Antibody Fv variants against ribosomal protein bS20

The site on small ribosomal subunit protein bS20 from Lactobacillus delbrueckii subsp. bulgaricus posed a problem of charge. Its helices were crowded with lysines and arginines, whose tips are costly to remove from water without a partner and whose long stems are largely nonpolar. All structures and binding outcomes described here were computed, and none was measured.

Target sequence: MPQIKSAIKRVKTQAVANERNAAQLSTMRTAVKKFKAAQAAGADNASELYVAAIRELDKAASKGLIHKNKATRDKSRLAKLAK

Starting Fv: VH: EVQLVESGGGLVQPGGSLRLSCAASGFTFSDDMMNWVRQAPGKGLEWVGEIMIKEFNYTTHYAESVKGRFTISRDDSKNSLYLQMNSLKTEDTAVYYCARDLYIYNGIYNPDDDENPWGQGTTVTVSS VL: DIVMTQTPLSLSVTPGQPASISCKSSQSVVDVDGTNALNWVLQKPGQSPQRLIYEASNRDSGVPDRFSGSGSGTDFTLKISRVEAEDVGVYYCMQYNDFDTFGQGTKLEIK

H: and L: mark the binder's heavy and light chains, and unprefixed residues belong to the target. Numbering is sequential along each chain and follows no antibody scheme. Each step was made on the best design so far, called the reference, and compared with it.

1. H:Asp32Ala/L:Asp31Tyr was predicted to bind worse than the starting design, which remained the reference. H:Asp32 in CDR-H1 had formed a salt bridge with Lys80. L:Asp31 in CDR-L1 had paired with Lys70 and made a backbone hydrogen bond to Arg29, although it lay near the like-charged Asp74. The variant could not be placed reliably, but losing carboxylates against so basic a surface was a plausible cause.

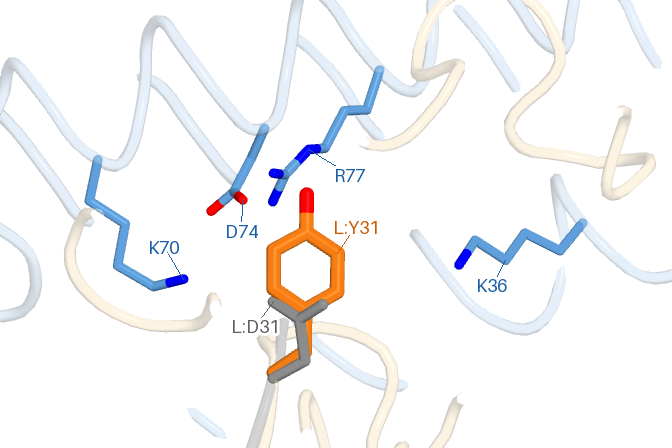
L:Asp31Tyr is overlaid on the earlier design's pose, with the old side chain gray, the new one orange, and target residues Lys36, Lys70, Asp74 and Arg77 blue. Here and below, any dashes link polar atoms that lie close in one sampled model; the text counts only contacts that most of the models share.

2. With H:Arg100Lys/L:Val32Asp, the Fv was far more likely to bind, by the model, and became the reference. L:Val32 had rested against Met28, Val32, Leu57 and Asp74; the aspartate instead formed a salt bridge with Arg29, despite the nearby Asp74. In CDR-H3, H:Lys100 still held a positive charge close to Lys80. Elsewhere, L:Asp31 paired with Lys36, H:Tyr103 reached Leu81 and H:Tyr105 reached Lys36. The new charge pairs probably helped, though neither mutation was tested alone.

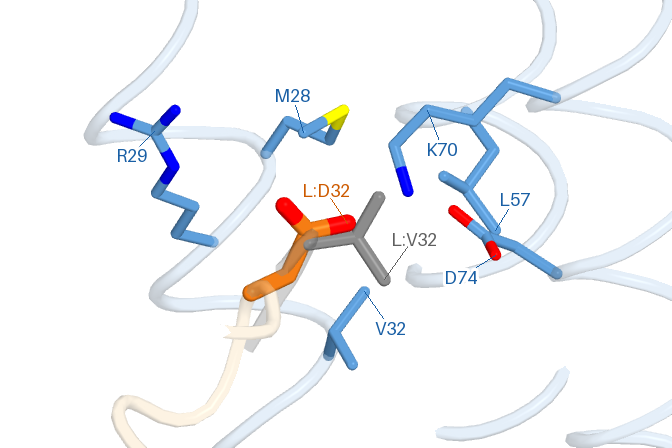
L:Val32Asp is shown with Met28, Arg29, Val32, Leu57 and Asp74.

3. H:Lys100Tyr/L:Asp32Trp was predicted to bind far worse and was dropped. The tyrosine removed a like charge near Lys80, but the tryptophan replaced the partner of Arg29 with a bulky neutral ring. That exchange may have dominated, although there was no dependable pose to confirm it.

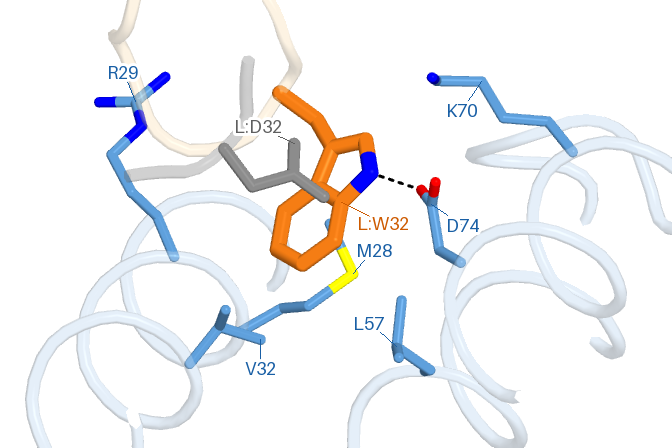
L:Asp32Trp appears among Met28, Arg29, Val32 and Asp74.

4. H:Ile108Leu/L:Asp32Ser left the Fv less likely to bind, by the model, so the reference stood. In CDR-H3, leucine touched Gln39, Ala40 and Leu81 just as isoleucine had. The serine hydrogen-bonded to Asp74 but gave up the Arg29 salt bridge, and L:Asp31 lost its pairing with Lys36. A neutral hydrogen bond apparently did not repay the lost ionic contacts.

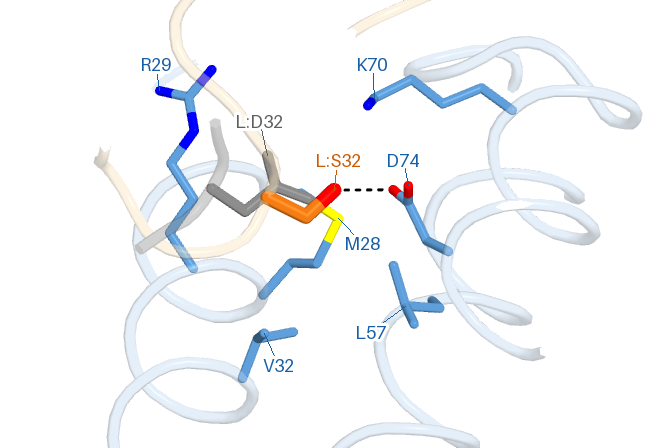
L:Asp32Ser is drawn beside Arg29, Lys70 and Asp74.

5. The pair H:Asp31Glu/H:Ile53Thr was predicted to bind worse and was not kept. Glutamate lay against Lys83 as aspartate had. H:Ile53 in CDR-H2 had only grazed Ser76 and Ala79, and threonine grazed Ser76 alone. These small differences did not explain the result.

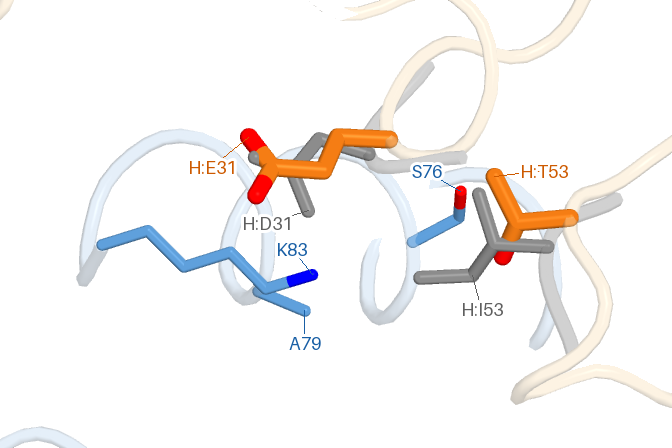
H:Asp31Glu/H:Ile53Thr is shown with Ser76, Ala79 and Lys83.

6. After H:Asp101Ala/L:Phe99Leu, the model rated binding far less likely, and the reference was unchanged. H:Asp101 in CDR-H3 had lain against Arg77 and formed a salt bridge with it, while L:Phe99 in CDR-L3 had covered Asn69 and Arg73. No trustworthy pose emerged. Depriving Arg77 of its counter-charge was a likely cost, but this step could not separate the mutations.

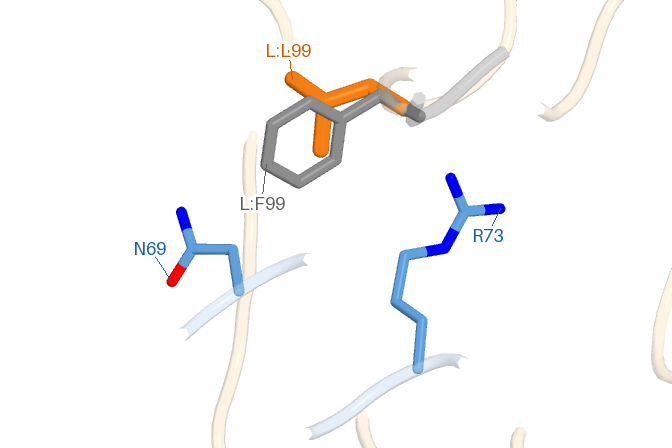
L:Phe99Leu is drawn with Asn69 and Arg73.

7. H:Gly107Trp/L:Tyr96Asp was predicted to bind far worse and was set aside. H:Gly107 in CDR-H3 had just brushed Ala40, and L:Tyr96 in CDR-L3 had made backbone hydrogen bonds to Arg73 and Arg77. The variant's placement was uncertain. Tryptophan may not have fitted where glycine sat, or the tyrosine ring may have supported its loop in a way aspartate could not.

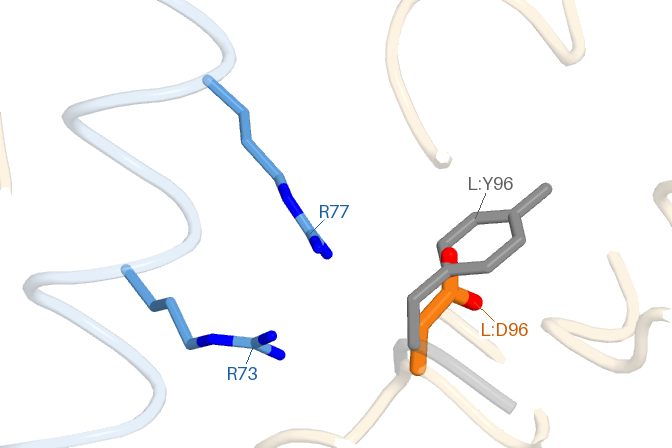
L:Tyr96Asp appears beside Arg73 and Arg77.

8. By the model, H:Tyr103Phe/L:Asp32Ser was less likely to bind, and the reference stayed. Lacking the hydroxyl, H:Phe103 in CDR-H3 lost the hydrogen bond to Lys36; it also left Leu81 but still touched Arg77. The serine again traded the Arg29 salt bridge for a hydrogen bond to Asp74. Other CDR-H3 residues lost packing, which gains such as a salt bridge from H:Glu55 to Lys83 seemingly failed to offset.

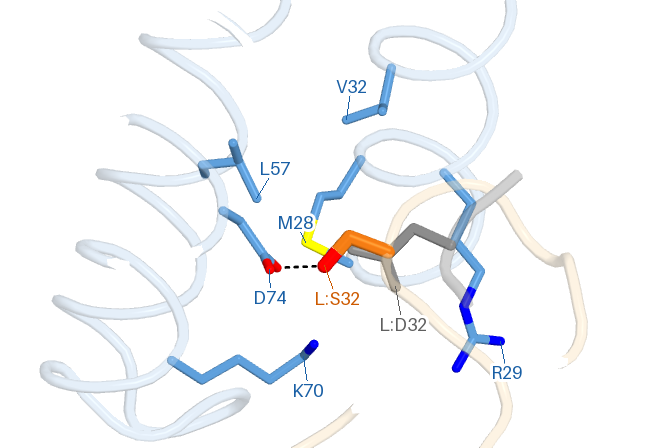
L:Asp32Ser is shown with Met28, Arg29, Val32 and Asp74.

9. H:Met52Ile/H:Phe56Tyr was predicted to bind better, and both CDR-H2 mutations entered the reference. Isoleucine kept methionine's contacts with Thr72 and Arg73, while tyrosine stayed on Lys75 and Ser76 but left Ala79. H:Ile53 now settled against Ser76, and L:Asp33 against Lys33. The stiffer, branched isoleucine or the more polar ring may have seated the loop better, but neither could be credited alone.

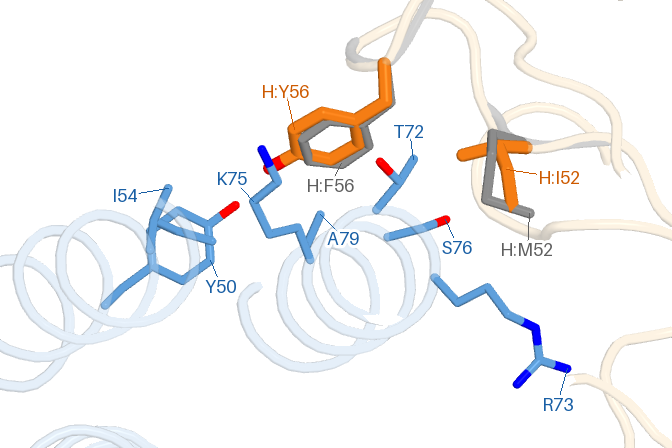
H:Met52Ile/H:Phe56Tyr is drawn with Thr72, Arg73, Lys75, Ser76 and Ala79.

10. H:Asp31Glu/H:Tyr103Ala made binding far less likely in the model and was discarded. Glutamate touched Lys83 without the salt bridge that aspartate made in this reference. Alanine still met Arg77 but lost both the Lys36 hydrogen bond and the Leu81 contact. A methyl group was presumably too short to link these residues as tyrosine had.

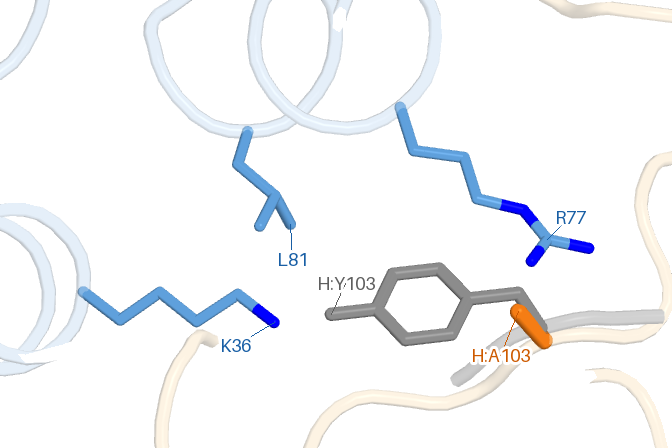
H:Tyr103Ala is shown with Lys36, Arg77 and Leu81.

11. The variant H:Asp101Gly/H:Tyr105Val was predicted to bind far worse, leaving the reference in place. It removed the carboxylate paired with Arg77 and the ring lying on Lys36 and Leu81. The model found no convincing pose. Either loss could have mattered, and glycine may also have loosened CDR-H3.

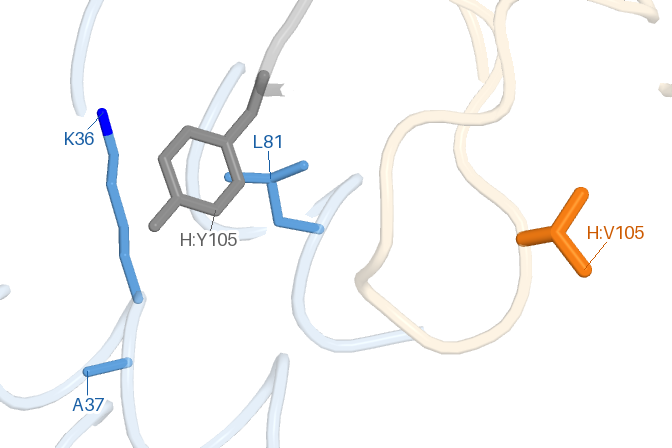
H:Tyr105Val is overlaid on the earlier design's pose beside Lys36, Ala37 and Leu81.

12. With H:Tyr56Phe/H:Tyr103Asp, the Fv was far less likely to bind, by the model, and neither mutation was kept. Phenylalanine lay on Thr72, Lys75 and Ser76. H:Asp103 gained a salt bridge to Arg77 but lost Lys36 and Leu81, and Lys36 also lost its packing with H:Tyr105 and its pairing with L:Asp31. Since H:Phe56 had served in earlier references, the aspartate was the likelier cause, suggesting that a complementary charge could not replace this tyrosine.

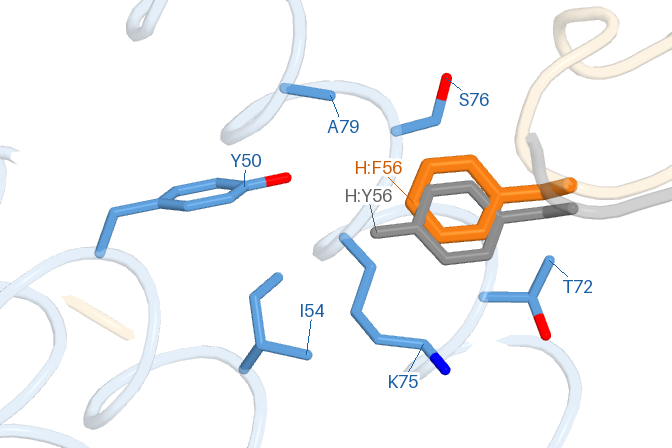
H:Tyr56Phe appears with Thr72, Lys75, Ser76 and Ala79.

13. H:Tyr56Arg/H:Tyr105Phe was predicted to bind far worse, so the reference held. H:Tyr56 had rested on Lys75 and Ser76, and H:Tyr105 on Lys36 and Leu81. The new contacts could not be assigned reliably. Arginine may have been repelled by Lys75, though the missing hydroxyl on H:Phe105 could also have counted.

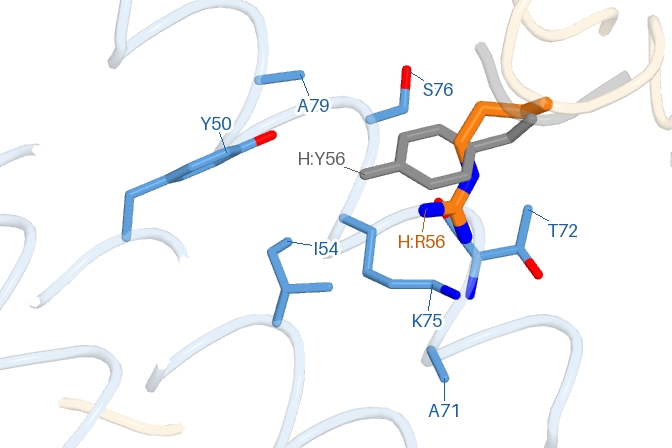
H:Tyr56Arg is overlaid on the earlier design's pose near Thr72, Lys75 and Ser76.

14. For H:Ile52Met/H:Tyr103Asn, the model judged binding far less likely, and the variant was dropped. It gave no reliable pose. Methionine had earlier covered Thr72 and Arg73 just as isoleucine did, so suspicion fell mainly on asparagine, which was probably too small to span Lys36, Arg77 and Leu81.

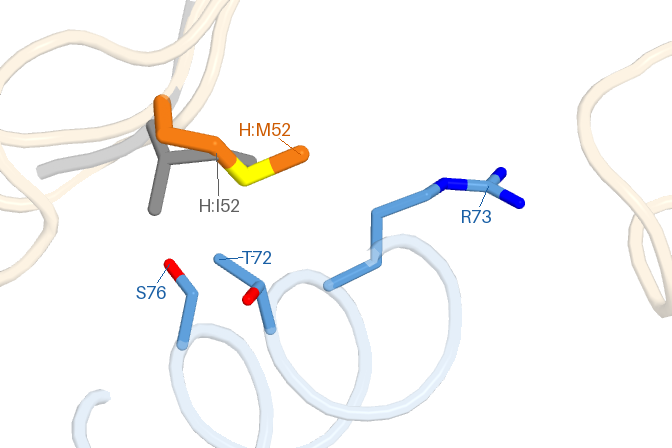
H:Ile52Met is drawn with Thr72, Arg73 and Ser76.

15. H:Leu102Phe/L:Phe99Leu was predicted to bind better and became the reference. Neither H:Leu102 nor H:Phe102 in CDR-H3 touched the target consistently. L:Leu99 made a backbone hydrogen bond to Arg73 in place of the ring's packing on Asn69 and Arg73, and H:Ile52 lost contact with Arg73. The contacts did not clearly explain the gain. The tolerance of L:Leu99 here did suggest that H:Asp101Ala had been the main liability in step 6.

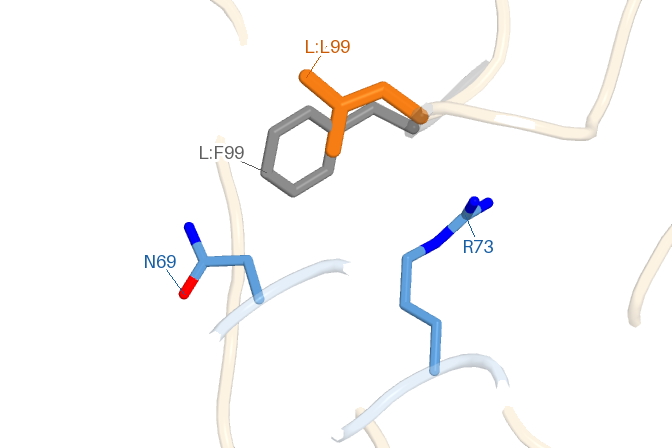
L:Phe99Leu is shown beside Asn69 and Arg73.

16. H:Tyr103His/H:Tyr105Phe was far less likely to bind, by the model, and was not carried forward. Histidine kept Arg77 but lost Leu81 and the hydrogen bond to Lys36. Phenylalanine retained Lys36 and Leu81 and added Arg77. L:Asp31 switched from Lys36 to Lys70, L:Asp33 left Lys33, and H:Asp113 paired with Lys80. The direct losses pointed to the histidine, although H:Tyr105Phe had also been part of step 13 and could not be cleared.

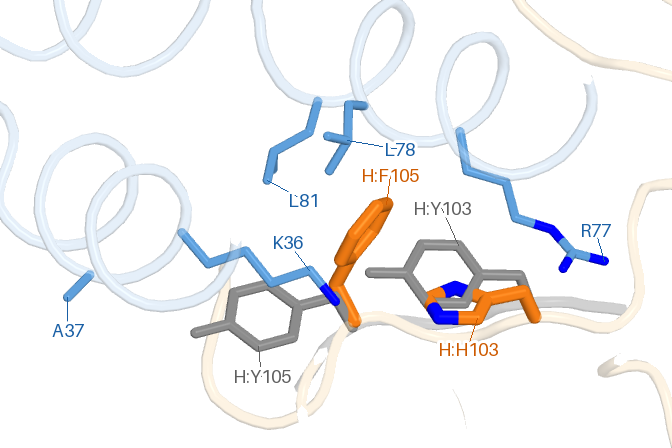
H:Tyr103His/H:Tyr105Phe is drawn with Lys36, Ala37, Arg77, Leu78 and Leu81.

The best design overall was the reference from step 15, carrying H:Met52Ile/H:Phe56Tyr/H:Arg100Lys/H:Leu102Phe/L:Val32Asp. It was predicted to bind far better than the start, and its interface was modelled with confidence.

Final Fv: VH: EVQLVESGGGLVQPGGSLRLSCAASGFTFSDDMMNWVRQAPGKGLEWVGEIIIKEYNYTTHYAESVKGRFTISRDDSKNSLYLQMNSLKTEDTAVYYCAKDFYIYNGIYNPDDDENPWGQGTTVTVSS VL: DIVMTQTPLSLSVTPGQPASISCKSSQSVVDDDGTNALNWVLQKPGQSPQRLIYEASNRDSGVPDRFSGSGSGTDFTLKISRVEAEDVGVYYCMQYNDLDTFGQGTKLEIK

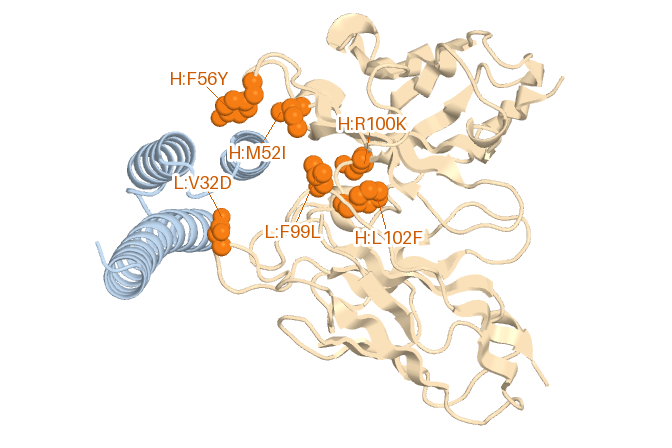
The whole final complex is shown with the target pale blue, the binder pale orange, and side chains that differ from the start as orange spheres.

The predictions favored carboxylates placed against particular basic residues: H:Asp101 at Arg77, L:Asp32 at Arg29, L:Asp31 at Lys36, H:Asp32 at Lys80 and H:Asp31 at Lys83. L:Asp33 also paired with Lys36, and H:Glu50 and L:Asp100 with Arg73, though these were never varied. Alongside the charges, the model preferred H:Tyr103, which hydrogen-bonded to Lys36 while lying on Arg77 and Leu81, and H:Tyr105 against Lys36 and Leu81. Uncharged packing from H:Ile52 with H:Tyr56 suited the stretch from Thr72 to Ser76, and H:Phe102 with L:Leu99 was favored as a pair.

Because mutations always came in pairs, the cautions were inferences. The predictions argued against removing paired aspartates, replacing H:Tyr103 or H:Tyr105 even with another aromatic, putting tryptophan in place of L:Asp32 or H:Gly107, and bringing arginine near Lys75. Nor did they reward negative charge everywhere: variants with aspartate in place of H:Tyr103 or L:Tyr96 were predicted to bind far worse, even with arginines close by.